Client: The target is large ribosomal subunit protein uL22 from Caenorhabditis elegans.

Target sequence: MTKVHYSRAPENSTKSCKARGSDLRVHFKNTHEAAMALRGMPLRRAQAFLNHVKEHKEIVPFRRFHGGIGRAAQTKQWNTTQGRWPVKSADFLLDLLKNAESNAEYKGLDVDHLVIEHINVQRAAKLRRRTYRAHGRINPYMSSPCHIEVILAEKEDVVSKPTDDAAPKVKKESKRKQRRQLARGEF

Starting nanobody, numbered sequentially along the chain: QVQLVESGGGLVQAGGSLRLSCAASGFTFDIYSMGWYRQAPGKQRELVAAISRLGIENYADFVKGRFTISRGNAKNTVYLQMNSLSVEDTAVYYCATGSKKTYNFLKMEYWGQGTQVTVSS

Computed backbone of the complex, before any changes:
């Protein structure tokens, strides 16, 4: 009895979890734009969004790396005109979020209340790859890999319970005072 | 038929290093997440490290940067480089894999036989 209740309460004081990928073979610019769209999203919405991006049902707005990118109607939900559907970047970010979800589940966090508190994409050292093309010729080949990291935090309910903090508002004196204030500051 | 075969375990002195390998067969390796778990006598099996199909790495808190998981998809092999070993790292180390549809290192479906790692002081 005591073990179950007390050990859980102190152990849950930190309500976050992390995930990181290093030297990932996915293009930095596309991944950066997709990750920026995820900031502040609930985990479940972010996962749905990325799956919709892979299906071209939702678009990633390109706000920083948008040179030469055409316009798209789907960007209206983002109040912008340019965007793309970086399927590979979405797949890597989904993998990152699933890893973070598993960590949260292991720590006993409520995964349905997780929000993306932090997500960051950094450039990684470029990899020089040698590939044969044109029947045996070797050409230097460079990529723009990245590091990605995410912090999920369990968001306590934002809705105040009526029985906790709402009780004082039923006093009649407060209602009269509020009516007077509203009448004076109504502009 | 899915098979996971660990190797590279053995006896090592404290402060030493070991590299564990897990050879996988009987499934399409490069679309599965892989993990390393350990179990000391009298203790529950615990996660050490996991790596997703796309290379996202996860480590248990007790690893403290001493271990590195990696995968070689061309060789169907997952690795665990263990550095700065201590007596508390003594355990049987297991390679595991999960479902291709979900990454969840809490729901591994297939396990290897394990390889013994013993750290002497």
């Amino acid at each position: 009895m005591t073990k179950v209740h007390y050990s859980r309460a102190p152990e849950n004081s930190t309500k976050s979890c992390k995930a990181r990928g290093s030297d990932l073979r996915v293009h930095f610019k596309n991944t950066h734009e997709a990750a920026m769209a995820l900031r502040g999203m609930p985990l479940r919405r972010a996962q749905a969004f990325l799956n919709h991006v892979k299906e071209h049902k939702e678009i990633v707005p390109f706000r920083r790396f948008h040179g030469g990118i055409g316009r798209a109607a789907q960007t209206k939900q983002w109040n912008t005109t340019q965007g793309r559907w970086p399927v590979k970047s979405a797949d890597f970010l989904l993998d990152l979020l699933k890893n973070a979800e598993s960590n949260a589940e292991y720590k006993g966090l409520d995964v349905d209340h997780l929000v993306i508190e932090h997500i960051n994409v950094q450039r990684a050292a470029k990899l020089r790859r040698r590939t044969y093309r044109a029947h045996g010729r070797i050409n230097p080949y460079m990529s723009s890999p990245c590091h990605i990291e995410v912090i999920l935090a369990e968001k306590e309910d934002v809705v105040s319970k009526p029985t906790d903090d709402a009780a004082p508002k039923v006093k009649k004196e407060s209602k009269r005072k509020q009516r007077r204030q509203l009448a004076r500051g109504e502009f | 038929q899915v098979q996971l075969v660990e190797s590279g375990g053995g006896l090592v002195q404290a402060g030493g290093s070991l590299r564990l390998s897990c050879a996988a067969s009987g499934f399409t390796f490069d679309i599965y997440s892989m993990g390393w778990y350990r179990q000391a006598p009298g203790k529950q099996r615990e996660l050490v490290a996991a790596i997703s199909r796309l290379g996202i790495e996860n480590y248990a808190d007790f690893v403290k940067g001493r271990f590195t998981i990696s995968r070689g998809n061309a060789k169907n092999t997952v690795y665990l480089q263990m550095n700065s070993l201590s007596v508390e790292d003594t355990a049987v180390y297991y390679c595991a894999t999960g479902s291709k549809k979900t990454y969840n290192f809490l729901k591994m479906e297939y396990w290897g036989q394990g390889t013994q790692v013993t750290v002497s002081s």

Consultant: Every structure here is a prediction, and every binding outcome is inferred from those structures, not measured.

Client: What does N104K do in the binder's CDR3?

Consultant: Asn104 only grazes target Ser102 and Glu105. With lysine, predicted affinity is lower. No reliable pose emerges to explain why, and the starting design remains the template, the best design so far.

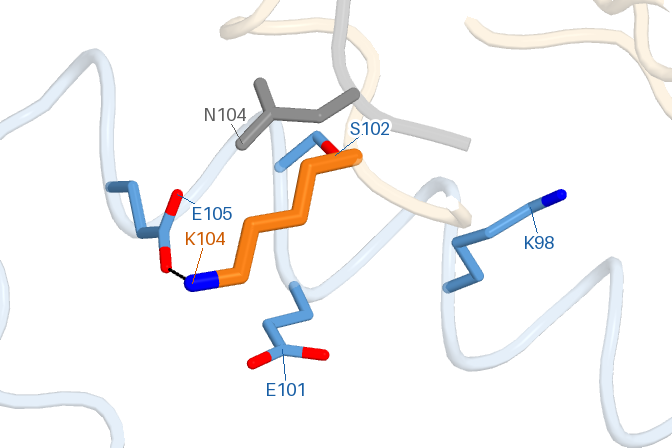
N104K near target Ser102 and Glu105, with the old side chain gray, the new one orange and target residues blue. Here and below, any dashes link polar atoms that lie close in one sampled model; the text follows the consensus of the predictions, so the two can differ.

Client: And F105L next door?

Consultant: Binder Phe105 rests against target Ser102, Asn103 and Tyr106, on a helix. Predicted affinity is higher, so this variant becomes the template. Leucine keeps those contacts and adds a backbone hydrogen bond to target Ser102, which binder Tyr103 now also leans on. The smaller side chain may let the loop settle closer.

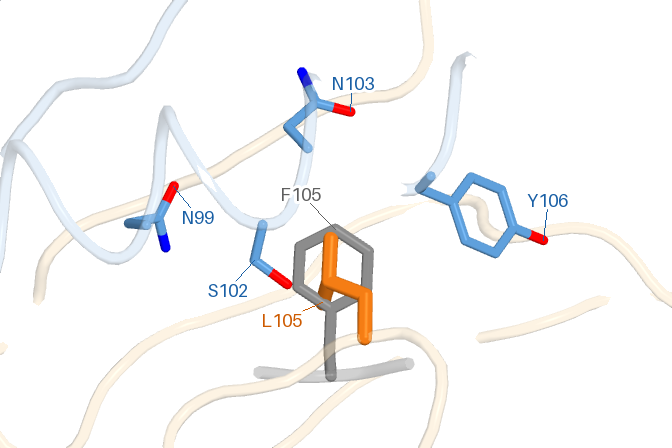
F105L beside target Ser102, Asn103 and Tyr106.

Client: What about E57D in CDR2?

Consultant: Binder Glu57 meets Arg20 on a target strand through a salt bridge and a backbone-to-backbone hydrogen bond. The swap lowers predicted affinity and leaves the pose uncertain. Aspartate keeps the charge but may be too short to satisfy both interactions.

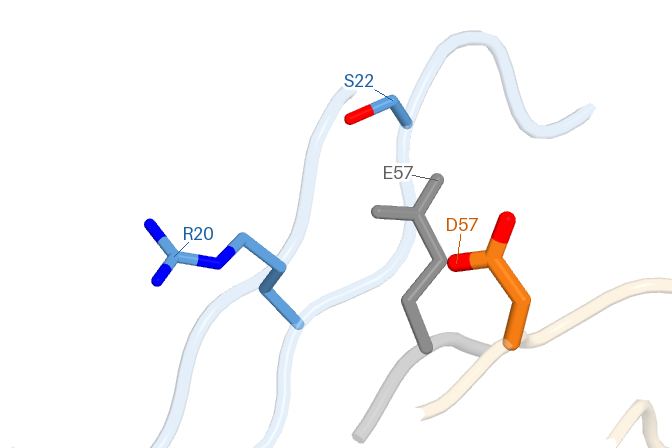
E57D with target Arg20 and Ser22.

Client: How does S33L/L54R fare?

Consultant: In the binder, CDR1 Ser33 has no lasting contact, while CDR2 Leu54 lies against target Phe92 and Asp95. This pair gives higher predicted affinity and is carried forward. Arg54 keeps those contacts and Leu33 brushes target Asn99, though binder Leu105 loses its bond to target Ser102 and its contact with Asn103. Arginine may suit the acidic neighbor, but neither swap can be credited alone.

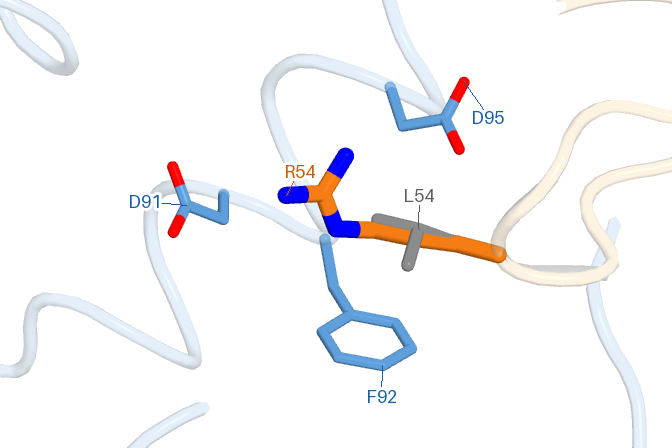
L54R beside target Asp91, Phe92 and Asp95.

Client: What happens with Y103K in CDR3?

Consultant: Binder Tyr103 lies against target Lys98, and its backbone hydrogen-bonds to target Ser102. Predicted affinity comes out lower. The lysine forms salt bridges with target Glu101 and Glu105 but approaches the target's positive Arg44, and binder Leu105 leaves target Tyr106. The new charge pairs apparently cannot repay the lost packing.

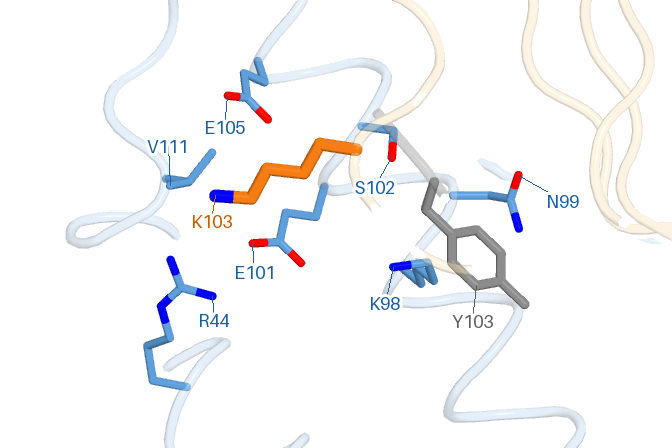
Y103K among target Arg44, Lys98, Glu101 and Glu105.

Client: And S52R in CDR2?

Consultant: Binder Ser52 hydrogen-bonds to target Asp95. Here predicted affinity is far lower, with no dependable pose. Arginine could pair with aspartate in principle, but it probably lacks the room.

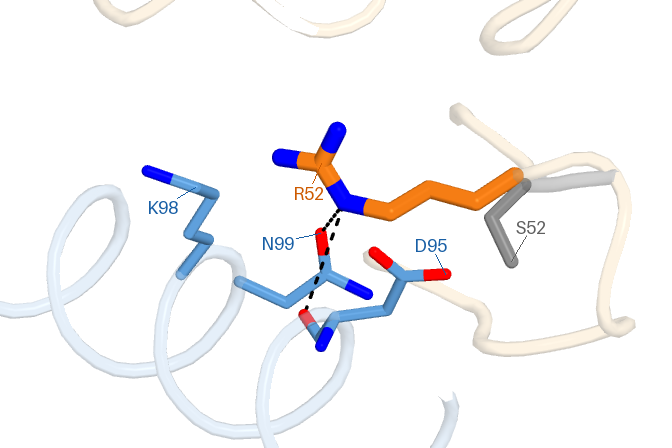
S52R near target Asp95, Lys98 and Asn99, with the old binder overlaid on the new pose.

Client: What about K101P/L106N in CDR3?

Consultant: Binder Lys101 has no stable partner, and binder Leu106 sits against target Tyr106. The variant has much lower predicted affinity and cannot be placed reliably. Proline may distort the loop, or losing leucine may cost packing; the pair does not separate these.

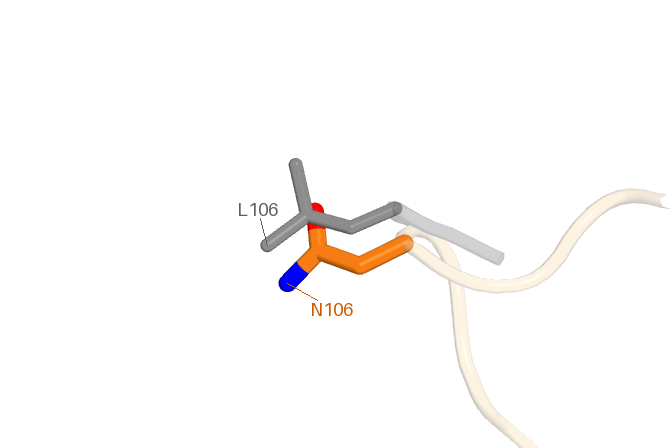
L106N, with the old binder overlaid on the new pose.

Client: What does N104K do on the current template?

Consultant: Binder Asn104 now just brushes target Glu105. Predicted affinity is far lower, and the pose is again unresolved. So light a contact does not explain the loss.

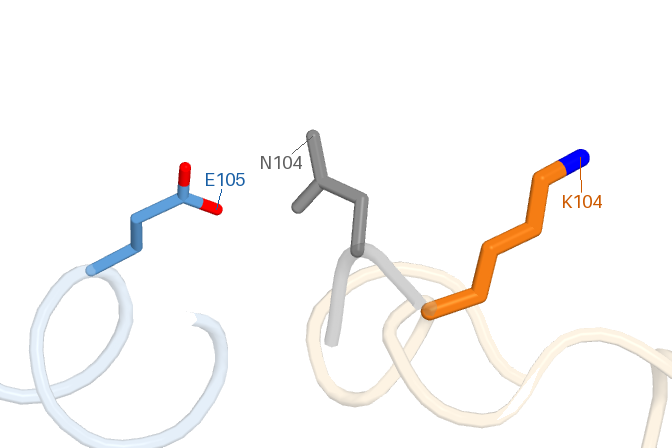
N104K beside target Glu105.

Client: Suppose a charge is reversed, with R54E?

Consultant: Binder Arg54 rests on target Phe92 and Asp95. Predicted affinity is about the same, and the template keeps arginine. Glutamate only skims that patch, and binder Ser52 loses its bond to Asp95, while binder Tyr32 gains one to target Asn99 and binder Tyr37 reaches target Tyr106. These shifts may cancel out, and positive charge here seems dispensable.

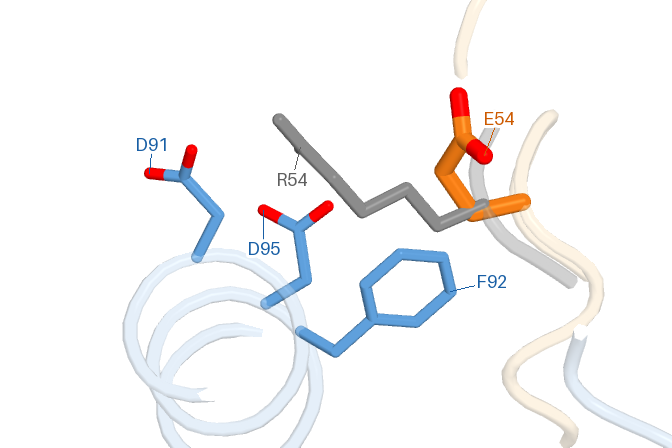
R54E with target Asp91, Phe92 and Asp95.

Client: And Y103E?

Consultant: This removes the binder ring lying against target Lys98, and predicted affinity is lower. Despite its complementary charge, glutamate hardly reaches Lys98, and binder Ile56 and Asn58 lose hydrogen bonds to target Asn99. With either charge losing out, the ring's packing is probably what counts.

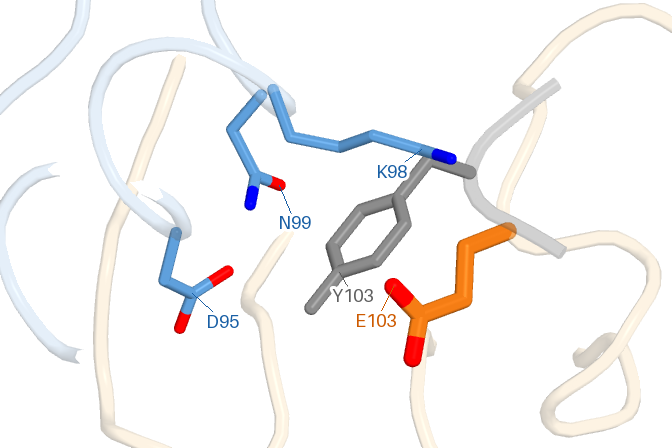
Y103E near target Asp95, Lys98 and Asn99.

Client: What comes of S52Y/Y103K/L106Y?

Consultant: Binder Ser52 bonds to target Asp95, binder Tyr103 meets target Lys98 and Ser102, and binder Leu106 touches target Tyr106. Together the swaps lower predicted affinity, and the pose shifts. The new Tyr52 bonds to the backbone of target Asn99, Lys103 makes only glancing contacts, and the binder's Tyr106 meets the target's Tyr106. Bulk at position 52 may drive the shift, though Y103K was already unfavorable alone.

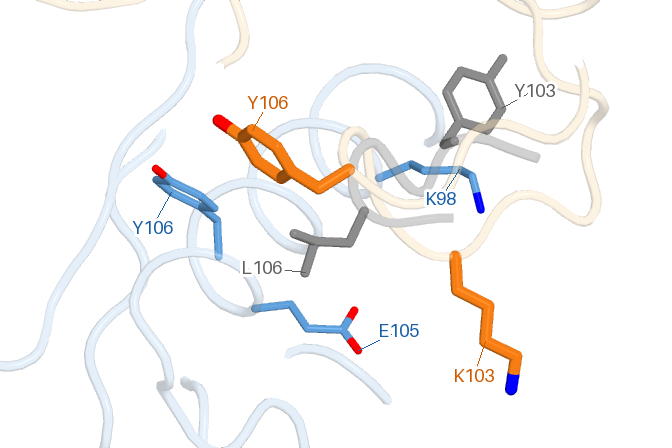
Y103K/L106Y near target Lys98, Glu105 and Tyr106, with the old binder overlaid on the new pose.

Client: How about I56H in CDR2?

Consultant: Binder Ile56 nestles among target Asp95, Leu96, Asn99 and Ile148, with a backbone hydrogen bond to Asn99. Histidine gives far lower predicted affinity and no trustworthy pose. This partly hydrophobic spot between helix and strand probably suits a branched aliphatic chain better than a polar ring.

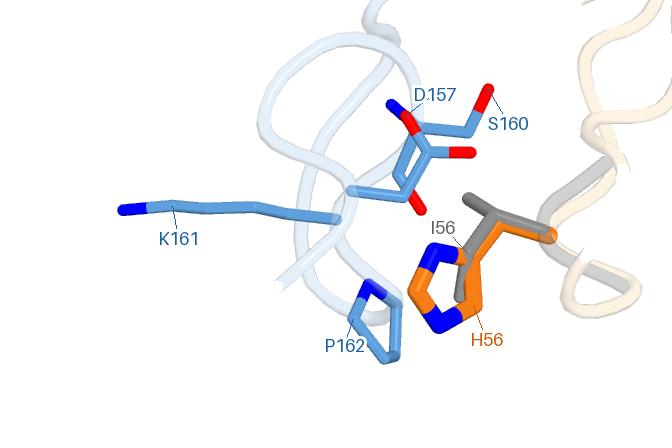
I56H near target Asp157, Ser160 and Lys161, with the old binder overlaid on the new pose.

Client: And I56K/Y103H?

Consultant: Binder Ile56 fills that same spot, and binder Tyr103 contacts target Lys98 and Ser102. Predicted affinity is much lower, and the placement is unreliable. Burying a lysine would likely be costly, but the lost tyrosine may contribute too.

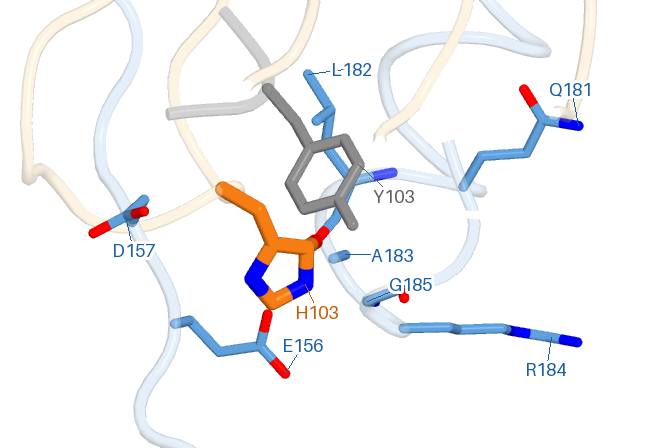
Y103H near target Glu156, Asp157 and Arg184, with the old binder overlaid on the new pose.

Client: What does Y32P do in CDR1?

Consultant: Binder Tyr32 has no persistent contact with the target. Predicted affinity is higher with proline, which joins the template. Proline has no such contact either, so the contacts offer no explanation; it may restrain the loop in a useful shape.

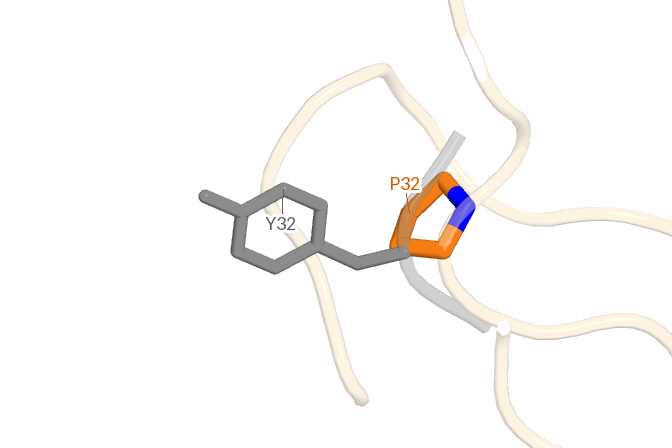
Y32P in the binder.

Client: What about L33S/E57Y/L105T?

Consultant: Binder Leu33 grazes target Asn99, binder Glu57 pairs with target Arg20, and binder Leu105 rests on target Ser102 and Tyr106. The result is far lower predicted affinity. Tyr57 keeps the backbone pairing and hydrogen-bonds to target Arg20 and Ser22, but the salt bridge is gone. Ser33 makes no lasting contact, Thr105 only skims Ser102, and binder Tyr103 leaves target Lys98. Weaker packing along the helix is a plausible cause, though no swap is isolated.

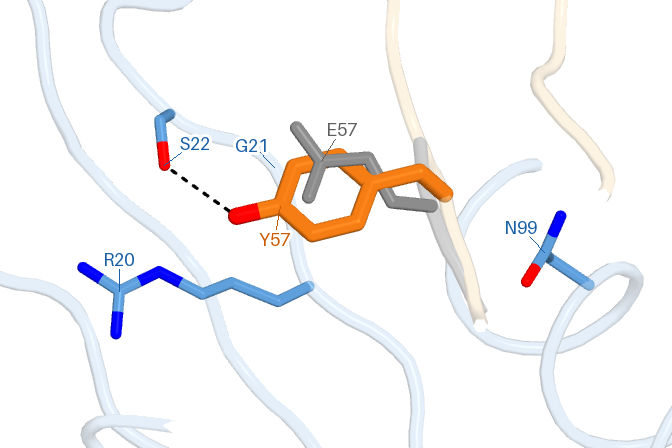
E57Y beside target Arg20, Gly21 and Ser22.

Client: And G98T/L106N/K107E in CDR3?

Consultant: Binder Gly98 and Lys107 have no regular target partners, while binder Leu106 leans on target Tyr106. Predicted affinity moves higher, making this the template. Asn106 keeps that contact, and Thr98 and Glu107 stay off the target. Backbone hydrogen bonds appear from binder Tyr59 to target Asn103 and from binder Lys101 to target Lys98, perhaps because the loop reshapes. The credit belongs to the set, although it makes proline the likelier culprit in K101P/L106N.

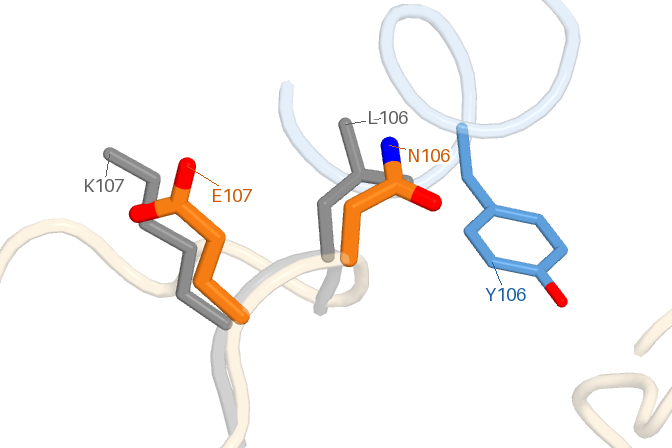
L106N/K107E near target Tyr106.

Client: How does N104K behave in this setting?

Consultant: Binder Asn104 now lacks any consistent contact. Predicted affinity is essentially unchanged, so the template stays. Lysine forms a salt bridge with target Glu105, possibly offset by binder Tyr103 losing target Asp95 and binder Tyr59 losing target Asn103. The cost of this swap evidently depends on the surrounding sequence.

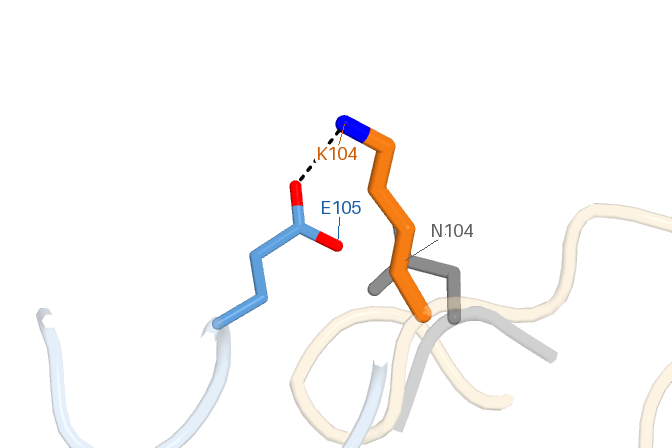
N104K with target Glu105.

Client: What about I31P in CDR1?

Consultant: Binder Ile31 makes no sustained contact. Predicted affinity holds about level, and the swap is not kept. Proline also stays off the target, and contacts gained and lost elsewhere may balance.

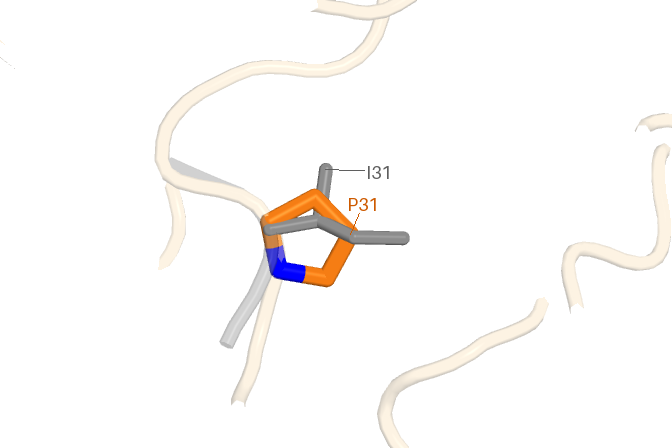
I31P in the binder.

Client: And S52I?

Consultant: Binder Ser52 still hydrogen-bonds to target Asp95. With isoleucine, predicted affinity is far lower and no convincing pose forms. R54E lost this bond without a net penalty, so crowding may matter more than the missing hydroxyl.

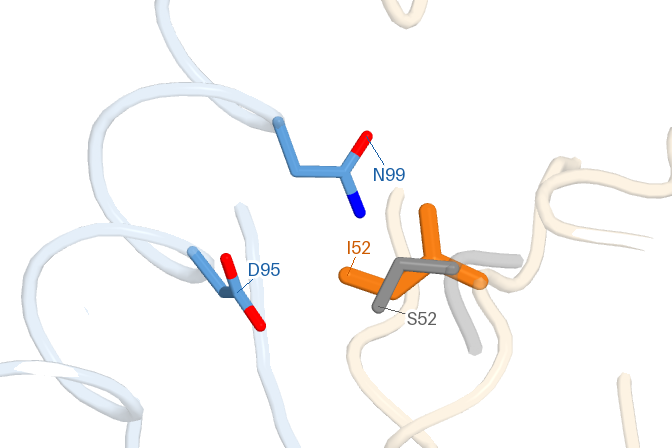
S52I near target Asp95 and Asn99.

Client: Which design comes out best overall?

Consultant: It is the template carrying Y32P/S33L/L54R/G98T/F105L/L106N/K107E. Its predicted affinity is far higher than the starting design's, and its interface is modelled with confidence.

Its sequence: QVQLVESGGGLVQAGGSLRLSCAASGFTFDIPLMGWYRQAPGKQRELVAAISRRGIENYADFVKGRFTISRGNAKNTVYLQMNSLSVEDTAVYYCATTSKKTYNLNEMEYWGQGTQVTVSS

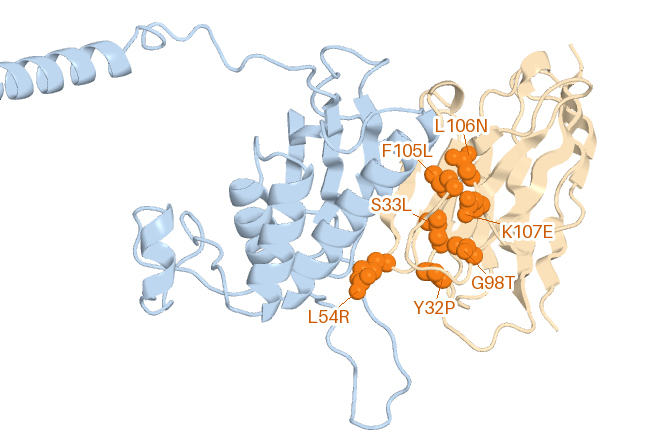
The whole final complex, with the target pale blue, the binder pale orange and side chains that differ from the start as orange spheres.

Client: So what does this target want from a binder?

Consultant: The predictions favor covering the target's helical face from Asp91 to Lys107 while pairing with the backbone of its strand at Arg20.

In the binder's CDR2, they favor a small serine at 52 beside target Asp95, a hydrophobic isoleucine at 56 against target Leu96 and Ile148, and glutamate over aspartate at 57. Position 54 accepts either charge, and binder Asn58 and Tyr59 add hydrogen bonds along the helix.

In CDR3, they favor tyrosine at 103, lying across target Asp95, Lys98 and Asn99, and leucine over phenylalanine at 105, against target Ser102 and Tyr106. Binder position 106 can be asparagine, at least alongside Thr98 and Glu107. The framework also takes part, with Leu47 on target Tyr106 and Asp61 forming a salt bridge to target Lys107. Away from the contacts, proline is favored at binder position 32.

The predictions argue against larger side chains at binder position 52, polar or charged ones at 56, and trading the ring at 103 for a charge. Lysine at 104 is neutral at best. Throughout, they favor preserving close packing over adding salt bridges to target Glu105.